Reviewing a 77-residue minibinder against a YecA family protein from Cellvibrionales

The target is a YecA family protein from Cellvibrionales, possibly one domain of it. The binder is a small protein of three helices joined by loops. Structures and outcomes alike are computed: binding is judged from modelled complexes, and nothing here has been measured.

Target sequence: MRVNFSELQSFVYELGAQVSPSAFHGFVSGRVTCDPLSIDRLQEVSKKWLALSQDWTSEHEDQFTRFILSVLKNIEDPDFIFIPILPEEGIPLSERLNALGEWCGNYVSGFAEGLRKDFRLTDDASEALEDLSSIAKISLEFDENGERDYVELIEYIRVAVQLIYADLNSTTKRLH
Starting binder sequence: HLSPRERFRIERRQIRDIIFKLLSNPSGSSSSSSEDNEERAERVQEIIEFLEDLLENGDLGEEQRELIEALIEVLQQ

Predicted starting complex, target first:
């Protein structure tokens, strides 16, 4: 099942967190790309990231589980269906670019949180992560090619995430 | 069908100029300061300290060092 921007926005709002859906999706995506976690552990990590001290209801836990399974399914899909959760196309381009930058910055942050001292990355994966870091800093001002550039950035992000995930998980399938 | 690495290399070649243009745009610059949560800031600082420890005490190659420095730079925004 695929979770969309509206569903994630409602979830984050109901929890009382003051983060955008794109930032949260970016964080979770980066965290699971770097190092797979059990659902329970990823829920624990997400509660800390959202800075929430209250217990989640069983409905919040179910919503989170569906969200996590969607992220994992999309990232693993051989047909490359993973896509960042971003505002709808009717939203002004500068706001969509801001969300894209937030997504990339939080992806990098989630990935960094998962790093271990013995980490190994291919040159391509390192380059991909550096590019995502650069996209997190882009200007919100665009020329006449702005809409086209936005689409191209999304396509690159999809491919970069797939490459990073494949490289980190292709040497051997991780137990558990 | 192209492998993930082949797709990555093709797309990267095409995106480099777009990224460079948007980082160098003379009409504006990206600015992000949406974070006010004190607990999240503490976690980010812990990650930064871990990465800085890797730079000082890790057995890092050149590319790993450049990546870690880029990650720290993003986190410090």
């Amino acid at each position: 099942m695929r979770v969309n921007f509206s569903e994630l926005q409602s979830f984050v709002y109901e929890l009382g967190a003051q983060v955008s859906p794109s930032a949260f999706h970016g964080f979770v995506s980066g965290r699971v790309t770097c190092d797979p976690l059990s659902i329970d552990r990823l829920q624990e990590v997400s509660k800390k990231w959202l800075a929430l001290s209250q217990d989640w209801t069983s409905e919040h836990e179910d919503q989170f589980t569906r969200f996590i399974l969607s992220v994992l399914k999309n990232i693993e899909d051989p047909d490359f269906i993973f896509i960042p959760i971003l505002p709808e196309e009717g939203i002004p381009l500068s706001e969509r670019l801001n969300a894209l930058g937030e997504w990339c910055g939080n992806y990098v942050s989630g990935f960094a949180e998962g790093l271990r001292k013995d980490f190994r990355l291919t040159d391509d994966a390192s380059e991909a992560l550096e590019d995502l870091s650069s996209i997190a800093k882009i200007s919100l001002e665009f020329d006449e090619n702005g809409e086209r550039d936005y689409v191209e950035l999304i396509e690159y992000i999809r491919v970069a995430v797939q490459l990073i995930y494949a490289d980190l998980n292709s040497t051997t399938k991780r137990l558990h | 069908h192209l492998s993930p690495r082949e797709r990555f290399r093709i797309e990267r070649r095409q995106i480099r100029d777009i990224i460079f243009k948007l980082l160098s745009n003379p009409s504006g610059s990206s600015s992000s300061s949406s974070e006010d949560n004190e607990e999240r800031a503490e976690r980010v600082q812990e990650i930064i300290e871990f990465l800085e420890d890797l730079l000082e005490n890790g057995d890092l190659g050149e590319e790993q060092r450049e990546l870690i420095e880029a990650l720290i730079e993003v986190l410090q925004q």

In the starting model, the binder's helix 1 does much of the work. Phe8 sits among the target's Asp124, Ala128, Tyr156, Val159, Ala160 and Leu163, with Ile15 and Ile18 further along on Glu152 and Leu153. Around them, binder arginines face target acids: Arg5 and Arg9 pair with Asp124, and Arg12 with Glu127 and Asp131. On helix 2, Ile47 lies against Ala112 and Glu113, and Phe50 against Leu115, Arg116 and Lys117. Helix 3 adds Leu67, Leu71 and Val74, and brings Glu66 close to the target's Glu130, a like charge. This design is the first baseline.

The first step pairs D36P, in a loop with no steady target contact, with I47V on helix 2, where Ile47 rests on Ala112 and Glu113. The D36P, I47V variant's grip on the target is predicted to be tighter than before, and it becomes the baseline. Val47 keeps both neighbors and Pro36 still touches nothing, so the contacts don't explain the gain.

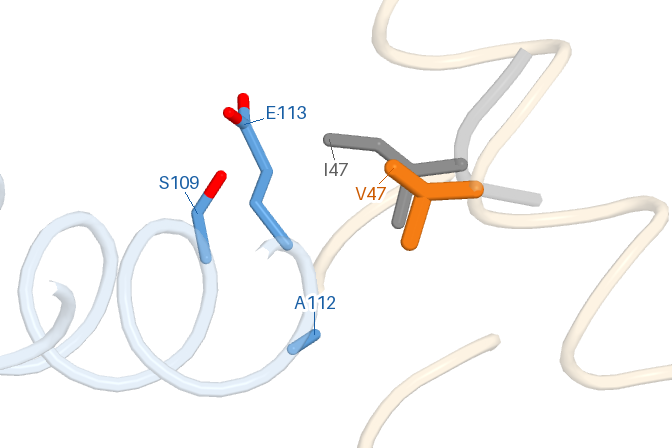
I47V on binder helix 2, with the old side chain in gray, the new one in orange and the target's Ser109, Ala112 and Glu113 in blue. Here and below, any dashes link polar atoms that lie close in one sampled model; the text follows the consensus of the predictions, so the two can differ.

The next step combines P26K, in the loop after helix 1, with L51I on helix 2. Pro26 only grazes the target's Ser139, and Leu51 only grazes Ala112 and Leu115. Should P26K and L51I be made, recognition of the target is predicted to deteriorate, so the baseline stays. Both new residues keep the same marginal contacts. The visible losses are elsewhere: Leu54 leaves Lys117, Gln64 leaves Phe119 and Gln77 leaves Lys137. Why these two mutations would cause that is unclear.

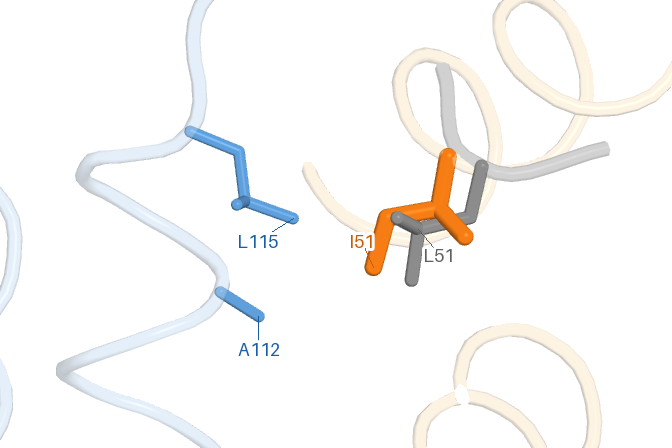
L51I on binder helix 2, beside the target's Ala112 and Leu115.

N25M and S30I both fall in the loop between helices 1 and 2. The side chain of Asn25 hydrogen-bonds to the backbone of the target's Glu141, while Ser30 has no steady contact. Under N25M and S30I, the predicted affinity of this binder moves upward, and the pair is carried forward. Met25 now lies on Glu141 and Phe142, and Ile30 on Leu140. Nonpolar side chains probably suit the nonpolar Leu140 and Phe142 better than polar ones do, though the two mutations are not separated.

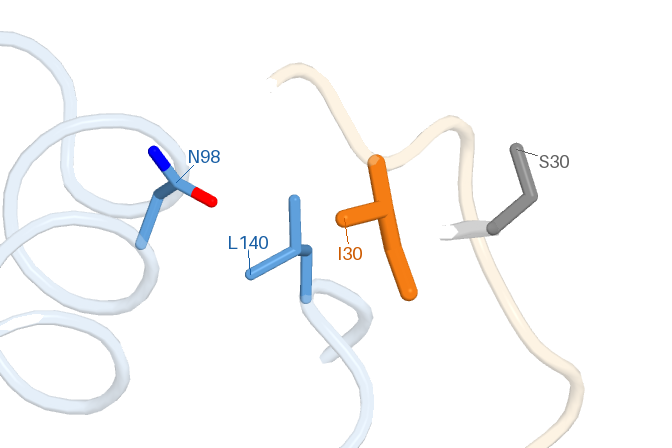
S30I in the binder's first long loop, near the target's Asn98 and Leu140.

R12E and E73L each remove a charge that has a partner. Arg12 on helix 1 touches Tyr156 and forms salt bridges with Glu127 and Asp131; Glu73 on helix 3 forms one with Lys137. Judged against the baseline, R12E with E73L is predicted to confer greatly diminished binding to the target, and it is dropped. Glu12 now sits near Glu127, acid against acid, and Leu73 hardly reaches Lys137. Repulsion at position 12 is a likely contributor, although the pair was tested only together.

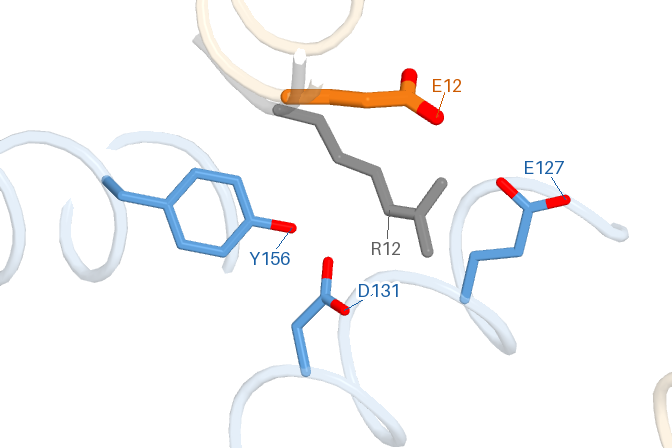
R12E on binder helix 1, facing the target's Glu127, Asp131 and Tyr156.

F8V and R9V are neighbors on helix 1. Phe8 fills the site around Tyr156, Val159 and Leu163, and Arg9 forms a salt bridge with Asp124. The F8V, R9V variant of the binder is predicted to keep its affinity, more or less, so the baseline is unchanged. Val8 holds on to Tyr156, Val159 and Leu163 but gives up Asp124, Ala128 and Ala160. Val9 has little contact with Asp124, yet Arg12 now pairs with that acid, which may make up for the lost charge.

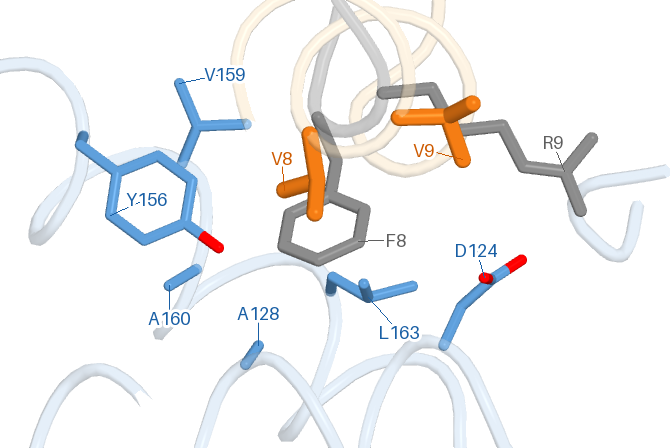
F8V and R9V on binder helix 1, with the target's Asp124, Ala128, Tyr156, Val159, Ala160 and Leu163.

R5D and R12Y replace two helix 1 arginines. Arg5 forms salt bridges with Asp124 and Asp167 and touches Leu163; Arg12 pairs with Glu127 and Asp131 and lies on Tyr156. The R5D, R12Y variant's grip on the target is predicted to be far looser than before, and the baseline stands. Asp5 ends up near Asp124, another acid, and Tyr12 keeps only Tyr156. Losing two positive charges opposite an acidic surface is the probable reason, with no way to apportion it.

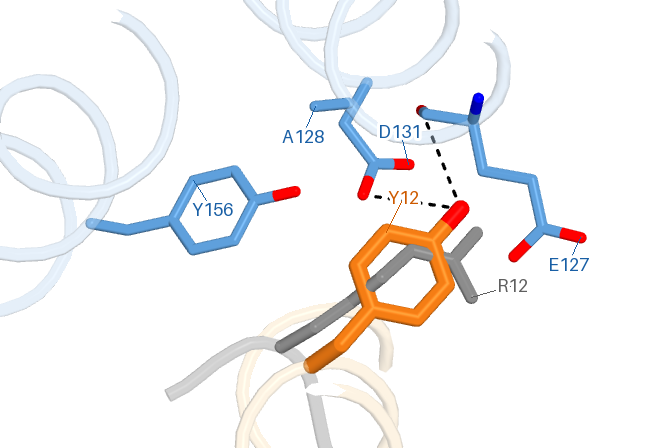
R12Y on binder helix 1, near the target's Glu127, Ala128, Asp131 and Tyr156.

F8Y adds a hydroxyl to Phe8, in the site already described. I19K, further along helix 1, replaces an isoleucine resting on Asp131 and Ile135. Should F8Y and I19K be made, recognition of the target is predicted to deteriorate, and neither is kept. On paper the contacts look richer: Tyr8 retains every neighbor of Phe8 and adds hydrogen bonds to Glu127 and to the backbones of Asp124 and Ala128, while Lys19 gains a salt bridge with Asp131. Lys19 does leave the nonpolar Ile135, but the contacts don't really account for the result.

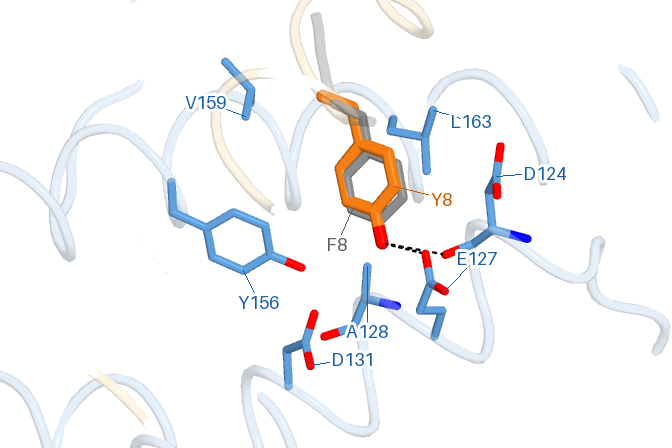
F8Y on binder helix 1, with the target's Asp124, Glu127, Ala128, Asp131, Tyr156, Val159 and Leu163.

F8L trims Phe8 to a smaller nonpolar side chain, and M25I changes the loop methionine that lies on Glu141 and Phe142. Under F8L and M25I, the predicted affinity of this binder moves downward, so the baseline holds. Ile25 keeps both neighbors and its backbone gains a hydrogen bond to Ser139. Leu8 touches only Tyr156 and Ala160; its lost contact with Val159 and Leu163 may be the cost, though M25I cannot be ruled out.

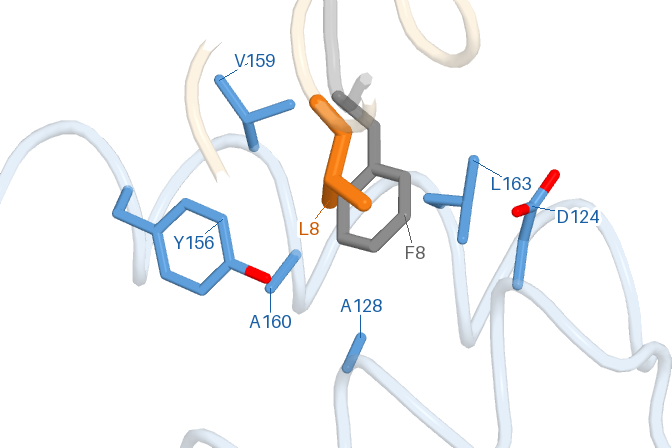
F8L on binder helix 1, with the target's Asp124, Ala128, Tyr156, Val159, Ala160 and Leu163.

F8V comes back, this time with E66R on helix 3, where Glu66 sits close to the target's Glu130. Judged against the baseline, F8V with E66R is predicted to confer improved binding to the target, and it becomes the new baseline. Val8 again rests on Tyr156, Val159 and Leu163, and Pro4 now reaches Phe80 and Leu163. Arg66 has only slight contact with Glu130, but an acid no longer faces an acid there, which plausibly helps. The pair still shares the credit.

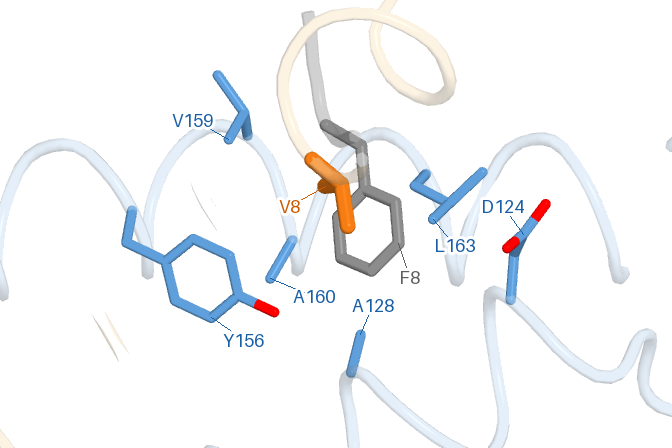
F8V on binder helix 1, with the target's Asp124, Ala128, Tyr156, Val159, Ala160 and Leu163.

L23I, near the end of helix 1, changes a leucine lying on Lys137 and Ile138. F50T, on helix 2, changes the phenylalanine that covers Leu115, Arg116 and Lys117. The L23I, F50T variant of the binder is predicted to lose affinity, and the baseline remains. Ile23 keeps both contacts, whereas Thr50 has no steady contact at all. The missing nonpolar surface at position 50 is the likelier cause.

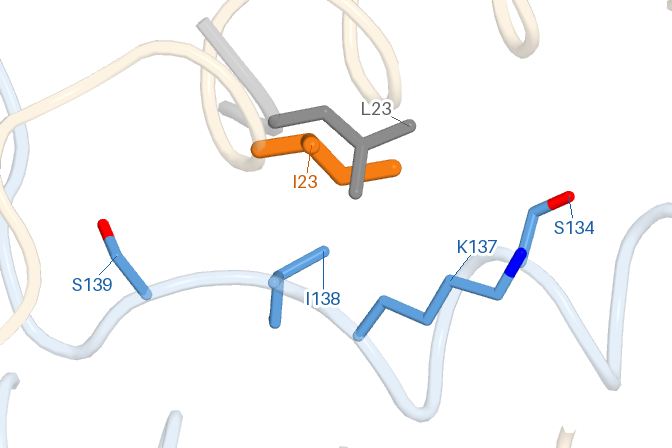
L23I near the end of binder helix 1, with the target's Ser134, Lys137, Ile138 and Ser139.

L23I is tried again, now with P26G. In the current baseline, the backbone of Pro26 hydrogen-bonds to Ser139. The L23I, P26G variant's grip on the target is predicted to be about as tight as before, so nothing changes in the baseline. Ile23 stays on Lys137 and Ile138. Gly26 only skims Ser139 and Glu141, but the backbone of Leu22 gains a hydrogen bond to Ser139, a possible compensation.

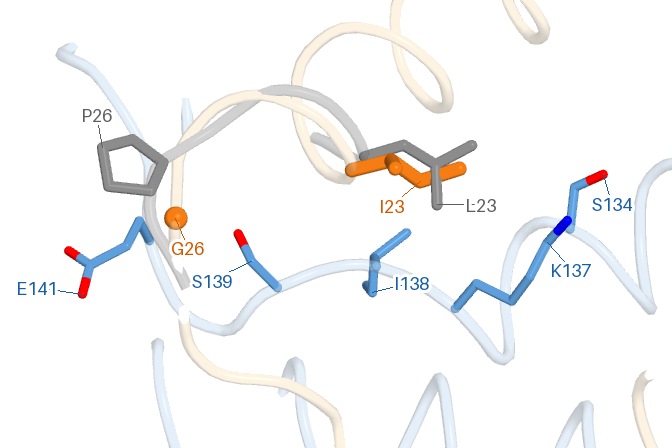
L23I and P26G at the end of binder helix 1 and the loop after it, with the target's Ser134, Lys137, Ile138, Ser139 and Glu141.

P26G is next joined by F50T, which again removes the aromatic ring from Leu115, Arg116 and Lys117. Should P26G and F50T be made, recognition of the target is predicted to deteriorate, and the baseline is kept. Gly26 retains its backbone hydrogen bond to Ser139, while Thr50 is again without a steady partner. Since P26G costs little alongside L23I, suspicion falls on the small, polar threonine.

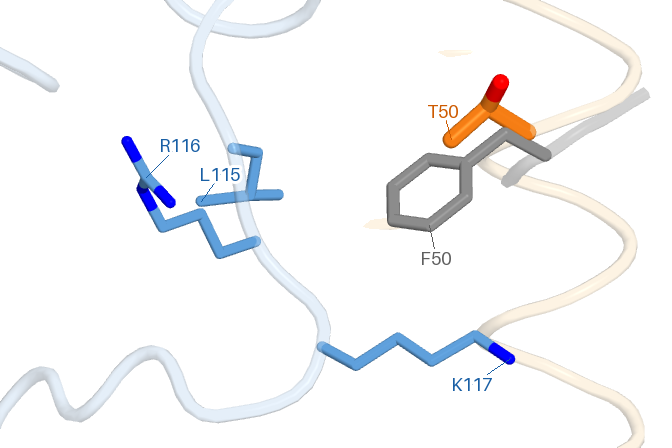
F50T on binder helix 2, facing the target's Leu115, Arg116 and Lys117.

E11T accompanies P26G in this step. Glu11, on helix 1, has only slight contact with Tyr156 and Val159. Under E11T and P26G, the predicted affinity of this binder hardly moves, and the baseline stays. Thr11 still grazes Tyr156, and Gly26 keeps its backbone hydrogen bond to Ser139. With so little contact to lose at position 11, a flat result is unsurprising.

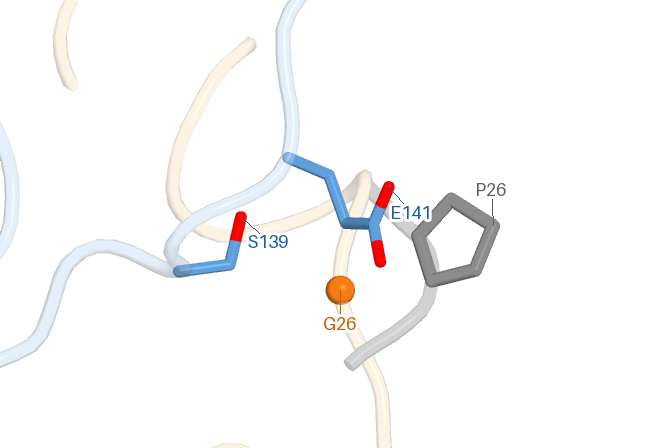
P26G in the loop after binder helix 1, near the target's Ser139 and Glu141.

R43K and E73I both touch salt bridges: Arg43 on helix 2 pairs with Glu113, and Glu73 on helix 3 with Lys137. Judged against the baseline, R43K with E73I is predicted to confer essentially no change in binding to the target, so it is not adopted. Lys43 remains against Glu113 without a salt bridge, and Ile73 barely meets Lys137. These two charge pairs seem to contribute little, which also makes position 73 a less likely culprit in the earlier R12E, E73L loss.

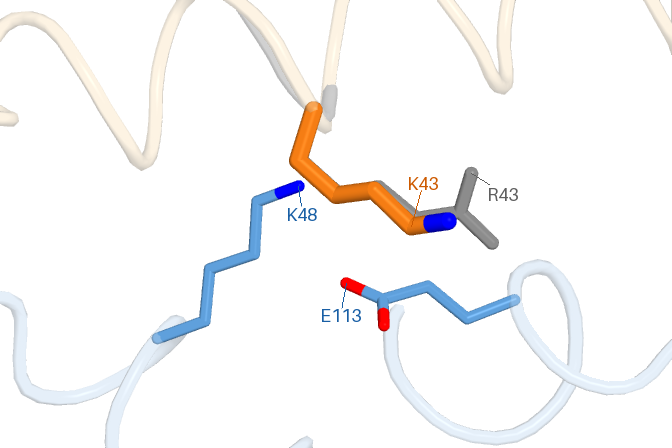
R43K on binder helix 2, with the target's Lys48 and Glu113.

R7L removes a helix 1 arginine that lies on Val159 but close to the target's Arg158, a like charge. S29N is in a loop, away from any steady contact. The R7L, S29N variant of the binder is predicted to keep its affinity, near enough, and the baseline stands. Leu7 stays on Val159 and Asn29 touches nothing. Relieving the crowding with Arg158 seems to matter little here.

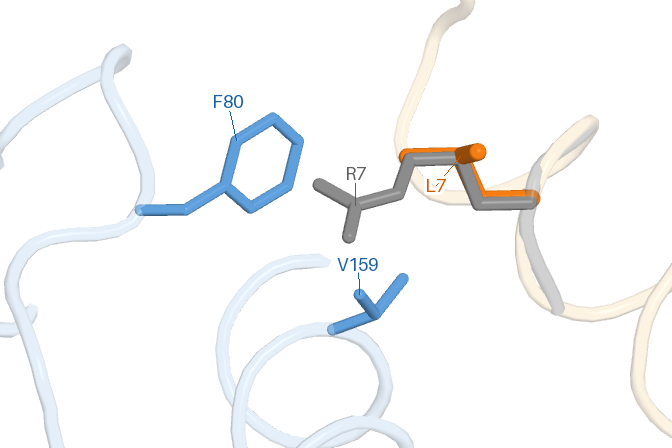
R7L on binder helix 1, with the target's Phe80 and Val159.

S29N is repeated with S33N, another loop serine with no steady contact. The S29N, S33N variant's grip on the target is predicted to be much the same as before, leaving the baseline in place. Neither asparagine finds a partner, so there is little at the interface to shift the result.

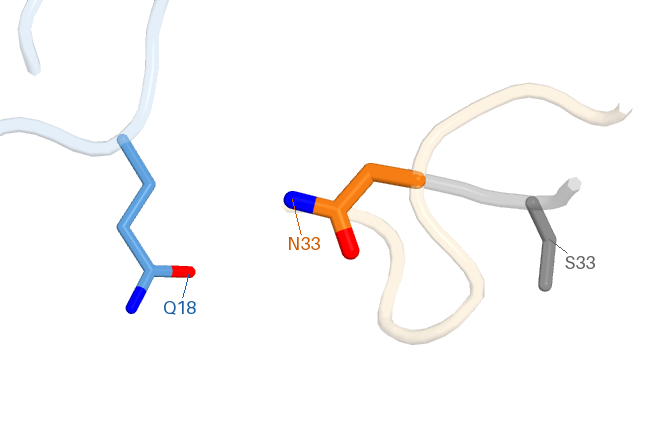
S33N in the binder's first long loop, near the target's Gln18.

P26G appears here with L54V on helix 2, where Leu54 lies on Lys117 and Phe119. Should P26G and L54V be made, recognition of the target is predicted to continue almost unaltered, and the baseline stays. The shorter Val54 just reaches Phe119, but the binder's Ile68 moves onto that same residue, which may cover the loss.

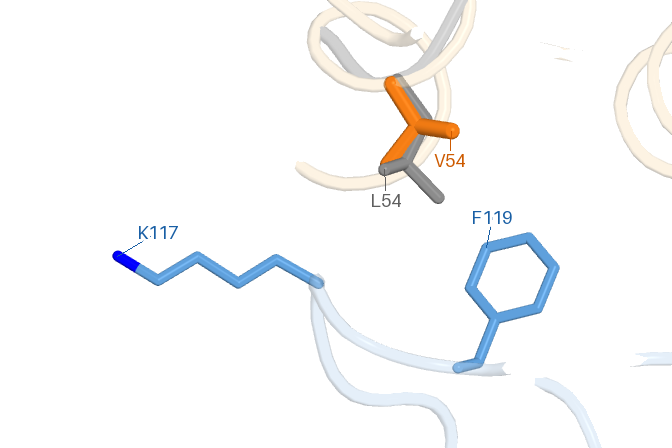
L54V on binder helix 2, with the target's Lys117 and Phe119.

V8I enlarges the valine on Tyr156, Val159 and Leu163, and F50T once more replaces the phenylalanine on Leu115, Arg116 and Lys117. Under V8I and F50T, the predicted affinity of this binder moves downward, and the baseline is retained. Ile8 keeps its neighbors and adds Ala160, while Thr50 has no steady contact. Position 50 again looks the likelier source, so V8I itself remains unjudged.

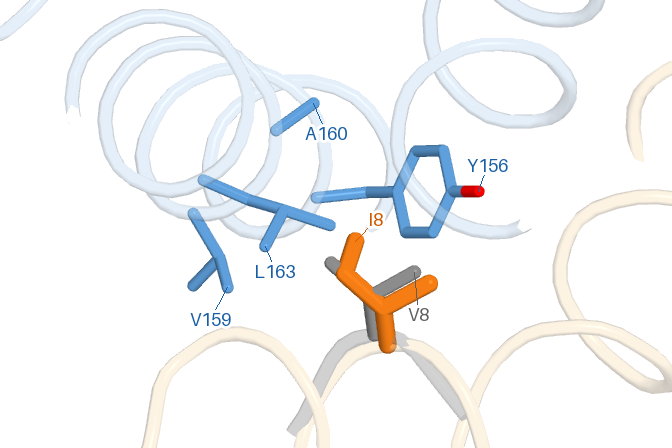
V8I on binder helix 1, with the target's Tyr156, Val159, Ala160 and Leu163.

The overall best is therefore the F8V, E66R design, which also carries D36P, I47V, N25M and S30I. It is predicted to bind far better than the starting design, and its modelled interface is a confident one.

Best binder sequence: HLSPRERVRIERRQIRDIIFKLLSMPSGSISSSSEPNEERAERVQEVIEFLEDLLENGDLGEEQRRLIEALIEVLQQ

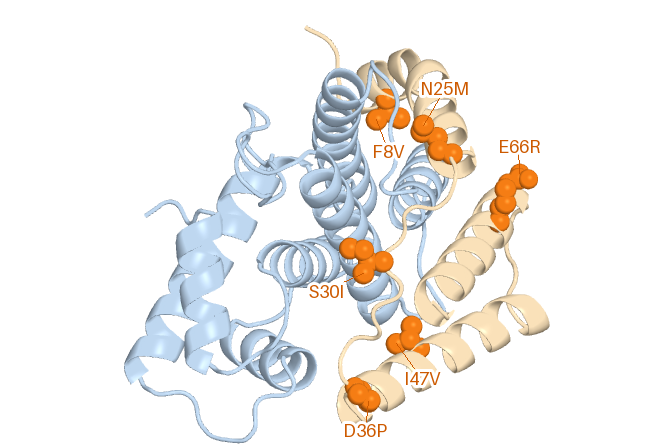
The whole complex, with the target in pale blue, the binder in pale orange and the side chains that differ from the start as orange spheres.

What the predictions favor is a nonpolar core framed by well-placed charge. Position 50 gives the most consistent lesson: it wants a large nonpolar side chain such as Phe over Leu115, Arg116 and Lys117, and every combination containing F50T is predicted to do worse. Position 12 wants Arg, facing Glu127 and its acidic neighbors. Both replacements tried there, Glu and Tyr, come with large predicted losses, though each had a companion. Arg5 is best kept for the same reason, on thinner evidence.

Position 8 needs a nonpolar side chain that stays on Tyr156, Val159 and Leu163. Val does this and sits in the best design; Leu and Tyr fare worse in their pairs, so neither greasiness nor extra hydrogen bonds alone is enough. In the loop, Met25 and Ile30 suit Leu140 and Phe142. At position 66, Arg looks preferable to an acid beside Glu130, with the credit shared with F8V.

Positions 7, 11, 23, 29, 33, 43, 54 and 73 tolerate the milder changes tried, as does Gly at 26, so they offer room for other needs. The main things to avoid are acids facing Asp124, Glu127 or Glu130, and small polar residues where Phe50 sits. Extra contacts in a model should also be treated with caution: F8Y with I19K gains several and is still predicted to bind less well.